# Nanobody changes against a Eubacteriales protein

The target is the large polyvalent protein associated domain-containing protein from Eubacteriales.

Target sequence, possibly a single domain: MRELLVDTCTGEEEDGTAHSFQYYILVDEMELGGGLSCESYGVKVAGPDGEEASVPNITVSVERIDQLLELLRRNCVSPVTLRDVVLDWL

Starting nanobody, numbered sequentially along the chain: QVQLVETGGGLVQPGGSLRLSCTASGFTSDYSLMYWVRQAPGKGLEWLSEIASRTGSISYADSVKGRFTISRDNAKNTLYLQMNSLQPDDTAVYFCAKAVIDSGPDLTSKIYWGQGTQVTVSS

Backbone model:
Amino acid sequence: MRELLVDTCTGEEEDGTAHSFQYYILVDEMELGGGLSCESYGVKVAGPDGEEASVPNITVSVERIDQLLELLRRNCVSPVTLRDVVLDWL
Amino acid sequence: QVQLVETGGGLVQPGGSLRLSCTASGFTSDYSLMYWVRQAPGKGLEWLSEIASRTGSISYADSVKGRFTISRDNAKNTLYLQMNSLQPDDTAVYFCAKAVIDSGPDLTSKIYWGQGTQVTVSS
Repeated sequence: MRELLVDTCTGEEEDGTAHSFQYYILVDEMELGGGLSCESYGVKVAGPDGEEASVPNITVSVERIDQLLELLRRNCVSPVTLRDVVLDWL
Repeated sequence: QVQLVETGGGLVQPGGSLRLSCTASGFTSDYSLMYWVRQAPGKGLEWLSEIASRTGSISYADSVKGRFTISRDNAKNTLYLQMNSLQPDDTAVYFCAKAVIDSGPDLTSKIYWGQGTQVTVSS
């Protein structure tokens, strides 16, 4: 599985704490049988102090995973909220 | 035991129509995307359309926009692809897929595939 950094969100929280989140596309290769394979895409968010969360293998569409990543970035989604945002997006 | 089964493929003349069906069984999660892809002879997989299970959001690839319509019947656990204005370059094996995201404490995700159904567009 490969990770491609595609965007960041930086700023301050309400208590003045600075944050920097990194948003990645996760790329996996899937085999369907009979020699047929494709790439599947997921998302990862990384934050300070090694904080991270990921959801792999969401879609095989680059356009759809890009839309999900844009949603994550513009809302500055953190590792702790990633799962809920993805589940609501489904 | 989870299963996806595609039906409805066949031979049609250019300009014709077909409706593909994909019946899902054994799935228990409400968190999924269902979608159609195809493989034309000598080519890789092409994503065509998808529908999100919770939101009902629908998306299409530019190559089929306006000609193909994805829909579903939740009572029958069946996904459909209505294909209109078919042309010879739509000839392919069409696959149904379902990406399921487990909401349990060990969040995992997996894409399940059907066996495919052949669509041939020829005079």

All structures and binding changes here are computed predictions, not measurements.

## 1. Ile111→Pro

Suppose Ile111→Pro is introduced into the binder's CDR3. What happens to binding?

It is predicted to weaken, so the starting design remains the baseline. Proline keeps isoleucine's contacts with target Met30 and Asn57, leaving the loss unexplained. Its rigid ring and missing backbone NH may suit the loop poorly.

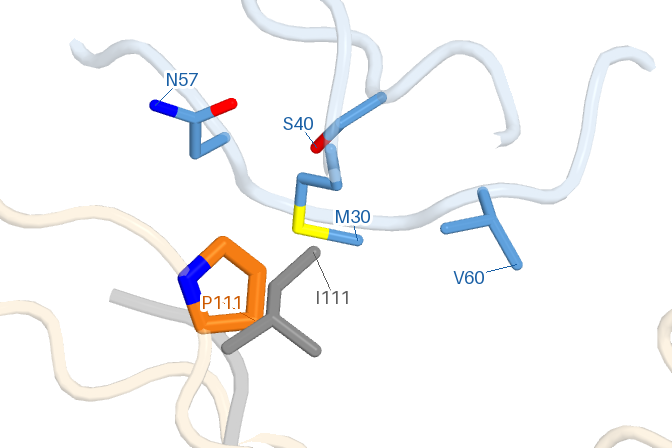
Ile111→Pro, with the old side chain gray, the new one orange, and target Met30, Ser40, Asn57 and Val60 blue. Throughout, dashed lines are the polar contacts of just the one model drawn; a bond that most other predictions lack is treated as absent in the text.

## 2. Ser103→Thr + Ile111→Leu

What would you expect Ser103→Thr + Ile111→Leu, both in CDR3, to do to binding strength?

The expected effect is weaker binding, and the baseline stands. Binder Thr103 gains a backbone hydrogen bond to target Arg83 and fuller contact with Leu87. However, binder Leu111 keeps target Met30 but loses Asn57, and binder Leu45 loses target Leu36. Neither change can be blamed alone.

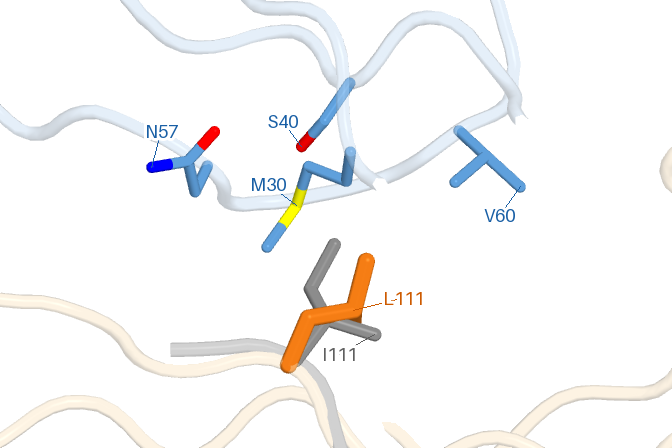
Ile111→Leu beside target Met30, Ser40, Asn57 and Val60.

## 3. Thr55→Phe

Can you predict the consequence of Thr55→Phe, in CDR2, for target engagement?

Predicted engagement weakens, so threonine stays. Its backbone hydrogen-bonds to that of Leu90, the last residue of the target chain. Phenylalanine loses this bond and only grazes target Asp88 and Leu90, suggesting that the bulky ring displaces the loop.

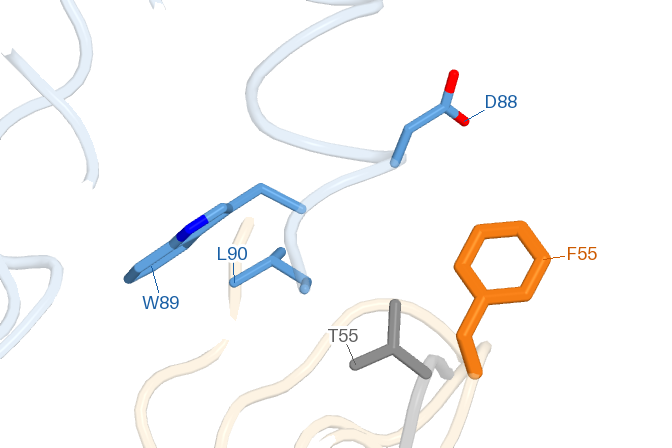
Thr55→Phe beside target Asp88, Trp89 and Leu90.

## 4. Tyr35→His + Ser57→Thr

Suppose the binder receives Tyr35→His + Ser57→Thr, in CDR1 and CDR2 respectively. How does binding respond?

It is predicted to improve, and this mutant becomes the baseline. Tyrosine contacts target Val60, whereas the smaller histidine meets both Thr59 and Val60. Binder Thr57, a methyl group larger than serine, gains steady contact with target Arg64, although binder Trp47 loses its own. Either change, or both, may account for the gain.

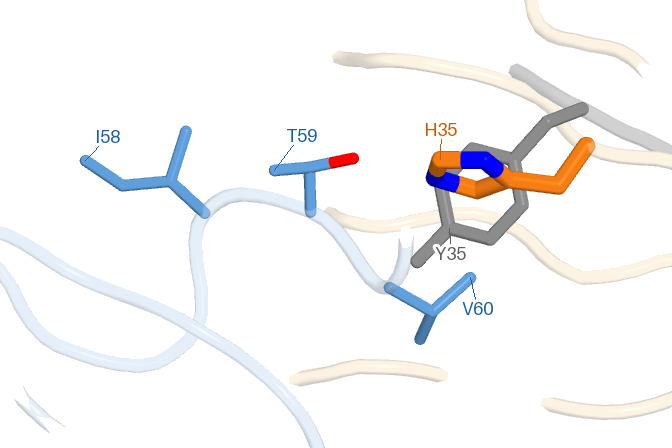
Tyr35→His beside target Ile58, Thr59 and Val60.

## 5. Ile111→Pro

What, if anything, should Ile111→Pro do to binding in this new baseline?

Predicted binding falls sharply, and the change is dropped. Binder Ile111 rests against target Met30 and Asn57, but the mutant cannot be placed reliably on the target. Proline fares poorly in both backgrounds, consistent with an unfavorable backbone constraint.

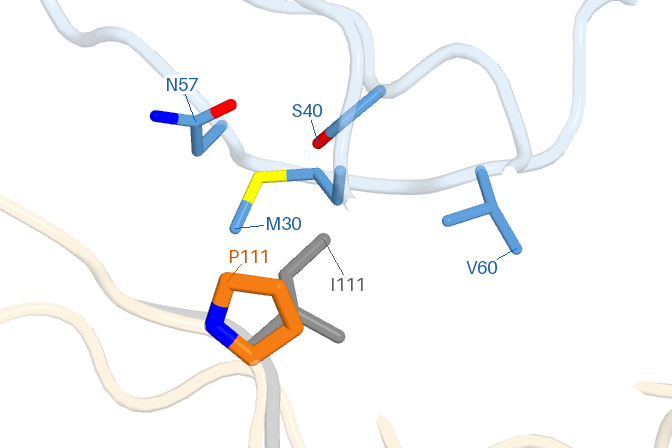
Ile111→Pro near target Met30, Ser40, Asn57 and Val60.

## 6. His35→Lys + Ile111→Gln

What do you predict for target engagement with His35→Lys + Ile111→Gln?

Modelled engagement is far weaker, so the baseline holds. Binder His35 lies against target Thr59 and Val60, and binder Ile111 against target Met30 and Asn57. The mutant has no dependable bound arrangement to compare. Long charged or polar side chains may be costly to bury here, but their effects cannot be separated.

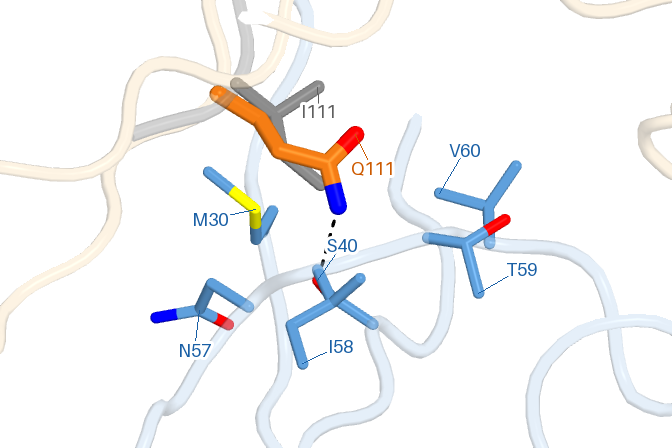
Ile111→Gln amid target residues including Met30, Ser40, Asn57 and Val60.

## 7. Leu33→Asp

Suppose Leu33→Asp is made in CDR1. What becomes of binding?

It is predicted to weaken greatly, and leucine is retained. Leucine nestles among target Ile58, Thr59, Trp89 and Leu90, while aspartate yields no trustworthy complex. A short, charged side chain probably fills this mostly hydrophobic patch poorly and pays a penalty for shedding water.

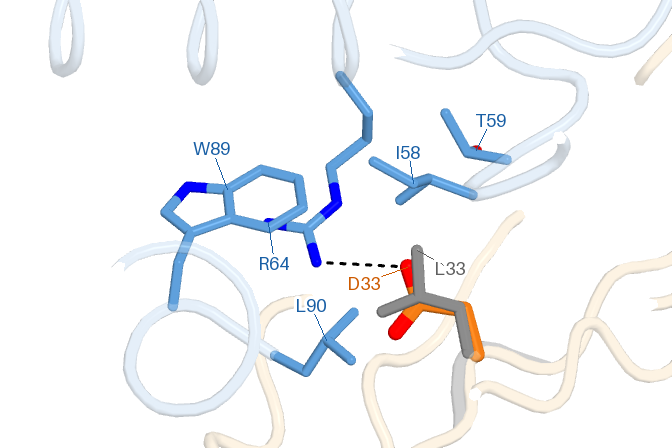
Leu33→Asp among target Ile58, Thr59, Arg64, Trp89 and Leu90.

## 8. Gly104→Lys

How would you expect Gly104→Lys, in CDR3, to affect binding strength?

Little difference is predicted, so the baseline keeps glycine. Its backbone hydrogen bond to target Arg83 gives way to a glancing contact from lysine. Binder Asp102 gains a backbone hydrogen bond to that arginine and binder Ile101 reaches target Val55, which may offset the losses in this loop.

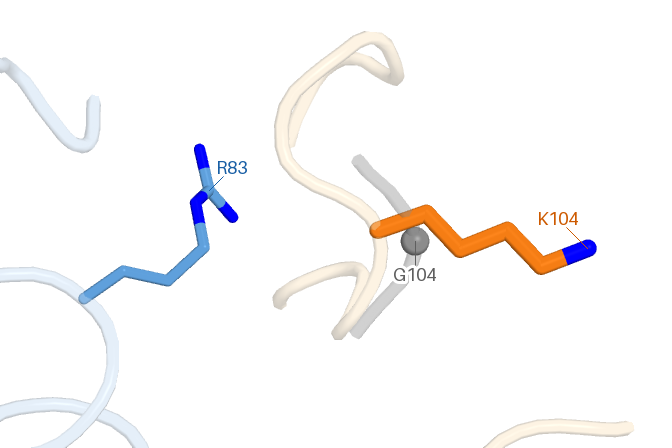
Gly104→Lys beside target Arg83.

## 9. Ala52→Val

What consequence does Ala52→Val, in CDR2, have for target engagement?

Computed engagement weakens, and alanine stays. Alanine only brushes target Arg64 and Leu90, while valine presses against Leu90. Binder Arg54 gains hydrogen bonds, but binder Thr55 loses its backbone bond to target Leu90, and binder Leu33 loses target Trp89. The added bulk may shift its neighbors unfavorably.

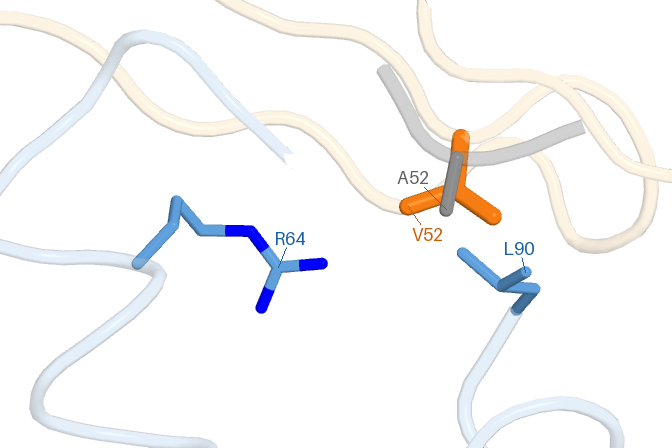
Ala52→Val beside target Arg64 and Leu90.

## 10. Leu33→Glu + Ser53→Arg

Suppose Leu33→Glu + Ser53→Arg enter CDR1 and CDR2. What happens to binding?

It is predicted to weaken severely, and neither change is kept. Binder Glu33 forms a salt bridge with target Arg64 and a hydrogen bond to Thr59, but lacks leucine's contacts with Ile58 and Trp89. Binder Arg53 loses serine's faint contact with target Leu90. Together with the aspartate result, this suggests that polar bonds cannot replace leucine's hydrophobic fit, though the new arginine may also contribute.

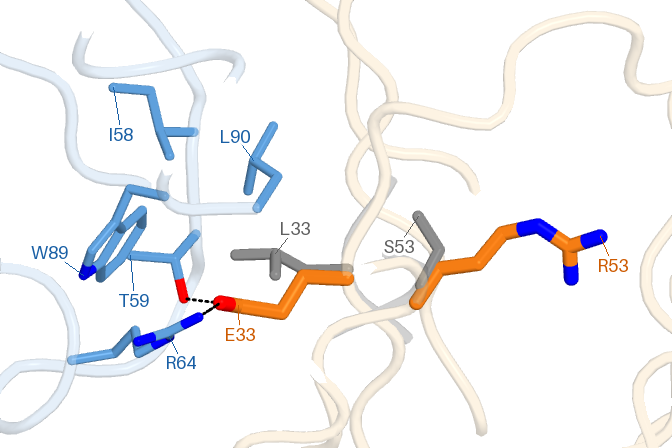
Leu33→Glu + Ser53→Arg with target Ile58, Thr59, Arg64, Trp89 and Leu90.

## 11. Tyr31→Glu + Asp106→Trp

What would you expect Tyr31→Glu + Asp106→Trp, in CDR1 and CDR3, to do to binding?

Weaker binding is expected, leaving the baseline in place. Binder Tyr31 covers target Leu87 and Leu90, whereas glutamate scarcely reaches Leu90. Binder Trp106 adds only a marginal contact with target Arg83. Losing the ring over two leucines is a plausible cause, but neither change is tested alone.

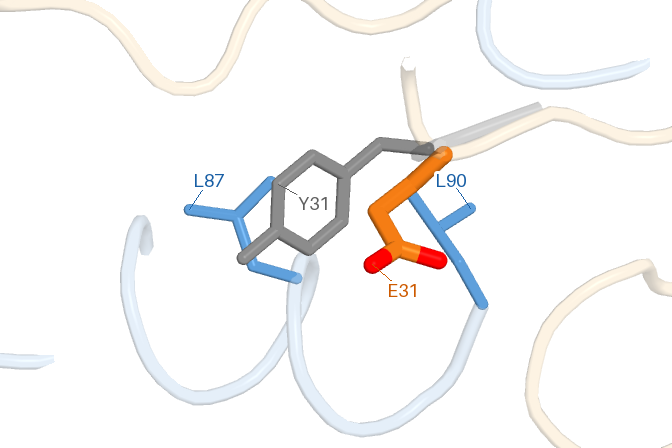
Tyr31→Glu beside target Leu87 and Leu90.

## 12. Gly104→Tyr

Can you predict how Gly104→Tyr affects target engagement?

Predicted engagement is about the same, and glycine remains. Tyrosine skims target Arg83 without glycine's backbone hydrogen bond, while binder Ile101 gains target Val55. With lysine also tolerated, this position seems to have room for large side chains without benefiting from them.

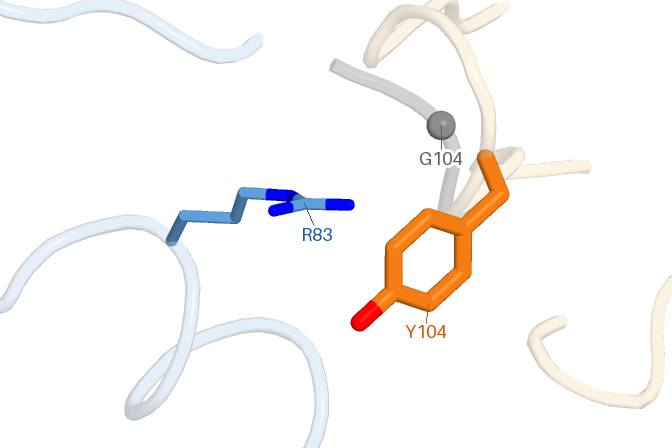
Gly104→Tyr beside target Arg83.

## 13. Ile111→Thr

Suppose the binder carries Ile111→Thr. How does its binding fare?

It is predicted to improve, and Thr111 joins the baseline. Threonine keeps the contact with target Met30 and loses the one with Asn57, so contacts do not explain the gain. Unlike proline, leucine and glutamine, it shares isoleucine's β-branching, and may preserve the backbone shape while being smaller and more polar.

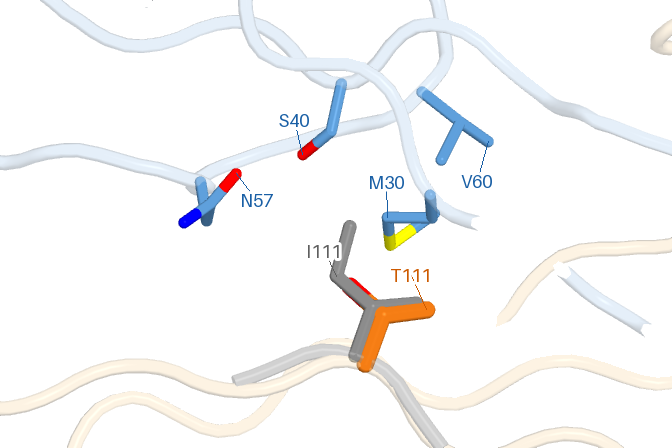
Ile111→Thr beside target Met30, Ser40, Asn57 and Val60.

## 14. His35→Leu

What effect, if any, would you expect His35→Leu to have on binding strength?

Modelled binding weakens, so histidine stays. Leucine loses histidine's contact with target Thr59 and hardly meets Val60, while binder Thr57 loses target Arg64. A flat, polar ring may fit this spot better than a branched hydrocarbon.

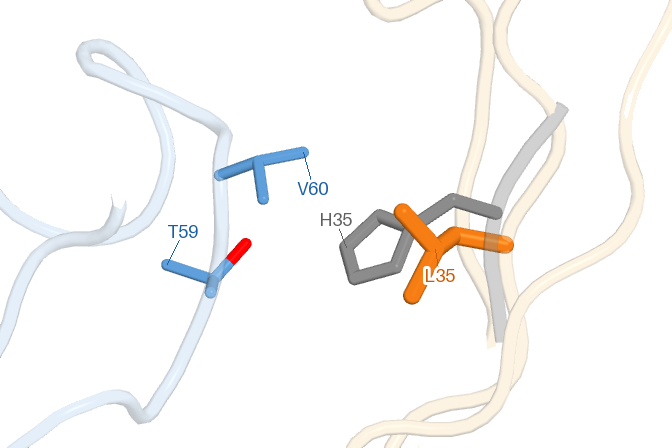
His35→Leu beside target Thr59 and Val60.

## 15. Thr55→Phe + Ser103→Gln

What follows for target engagement from Thr55→Phe + Ser103→Gln?

Much weaker engagement is predicted, and the baseline is unchanged. Both binder positions trade backbone hydrogen bonds for slight contacts: position 55 loses its bond to target Leu90, and position 103 its bond to target Arg83. Phenylalanine is unfavorable alone in mutant 3, but glutamine's share in this background is unknown.

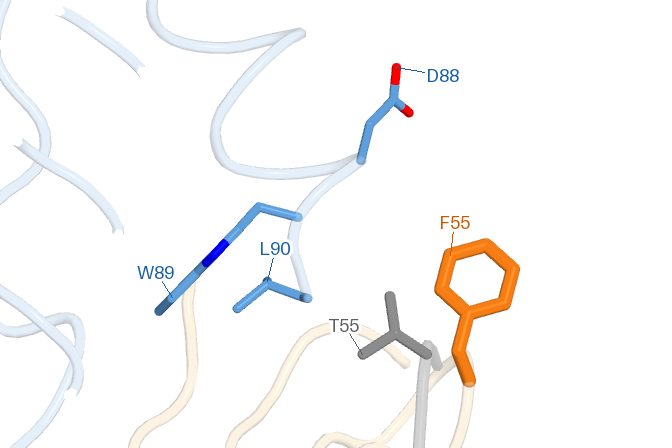
Thr55→Phe near target Asp88, Trp89 and Leu90.

## 16. Leu107→Phe

Suppose Leu107→Phe is introduced into CDR3. What happens to binding?

It is predicted to strengthen, making this mutant the baseline. Phenylalanine keeps leucine's contacts with target Val55 and Arg83 and adds Leu87, which binder Ile101 now also meets. Broader hydrophobic contact appears to outweigh the loss of backbone hydrogen bonds from binder Ser103 and Gly104 to target Arg83.

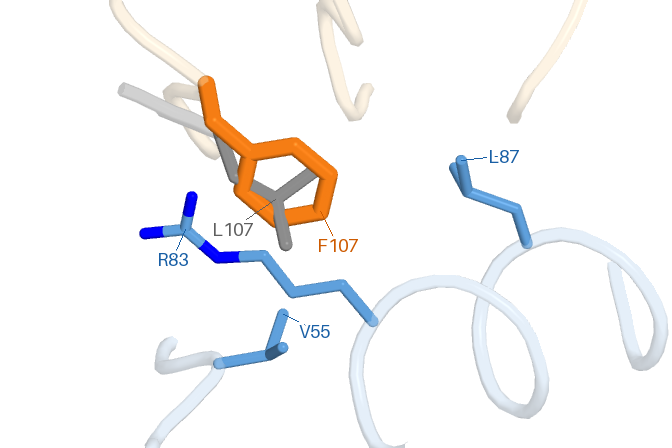
Leu107→Phe beside target Val55, Arg83 and Leu87.

## 17. Thr55→Trp

What would you expect Thr55→Trp to do to binding strength?

Predicted binding weakens, and threonine is kept. Tryptophan hydrogen-bonds to the backbone of target Asp88, and binder Arg54 gains a salt bridge to that aspartate. Yet threonine's backbone bond and close contact with target Leu90 disappear. As with phenylalanine, a large ring seems to disrupt that pairing.

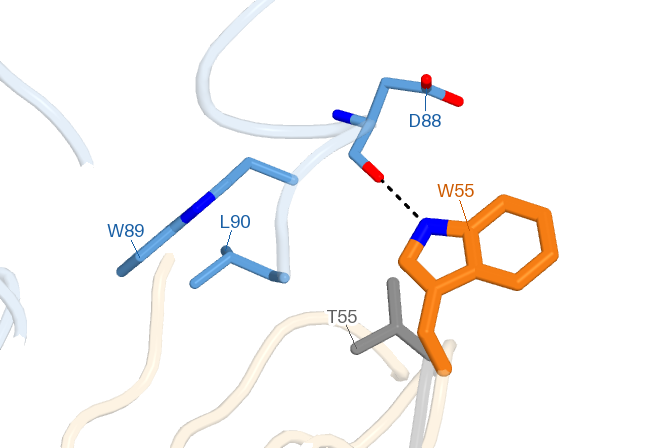
Thr55→Trp beside target Asp88, Trp89 and Leu90.

## What this target wants from a binder

The best design carries Tyr35→His + Ser57→Thr + Leu107→Phe + Ile111→Thr. It has a confidently modelled interface and is predicted to bind far better than the start.

Final sequence: QVQLVETGGGLVQPGGSLRLSCTASGFTSDYSLMHWVRQAPGKGLEWLSEIASRTGTISYADSVKGRFTISRDNAKNTLYLQMNSLQPDDTAVYFCAKAVIDSGPDFTSKTYWGQGTQVTVSS

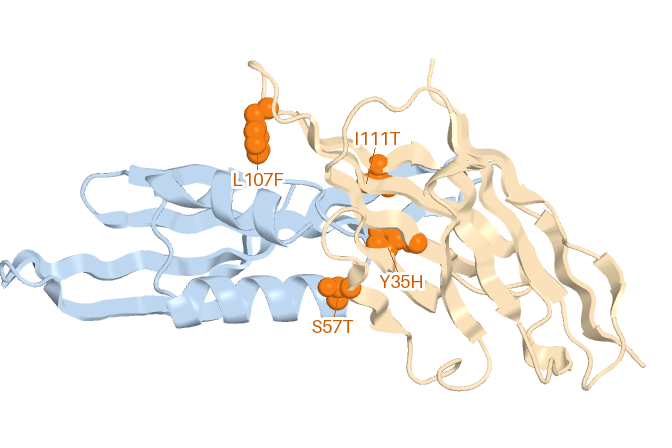
The final complex, with the target pale blue, the binder pale orange and the changed side chains as orange spheres.

The predictions favor hydrophobic cover around target Leu87 and Leu90, supplied by binder Tyr31, Leu33, Ile101 and Phe107. Nearby, they prefer compact residues at binder Ala52 and Thr55, preserving the backbone bond to target Leu90.

Around target Thr59, Val60 and Arg64, they favor binder His35 together with Thr57, alongside the salt bridge from binder Glu50 to target Arg64. Small, β-branched threonine is the preferred option tried at binder position 111, facing target Met30. Binder framework residues Gln39, Leu45, Phe95 and Trp113 cover target Met30, Leu32, Leu36 and Cys38, though their importance is untested.

In the binder, the predictions argue against acidic residues at 33, leucine at 35, valine at 52, large aromatics at 55 and proline at 111, while position 104 tolerates both replacements tried. New hydrogen bonds or salt bridges alone do not ensure better predicted binding.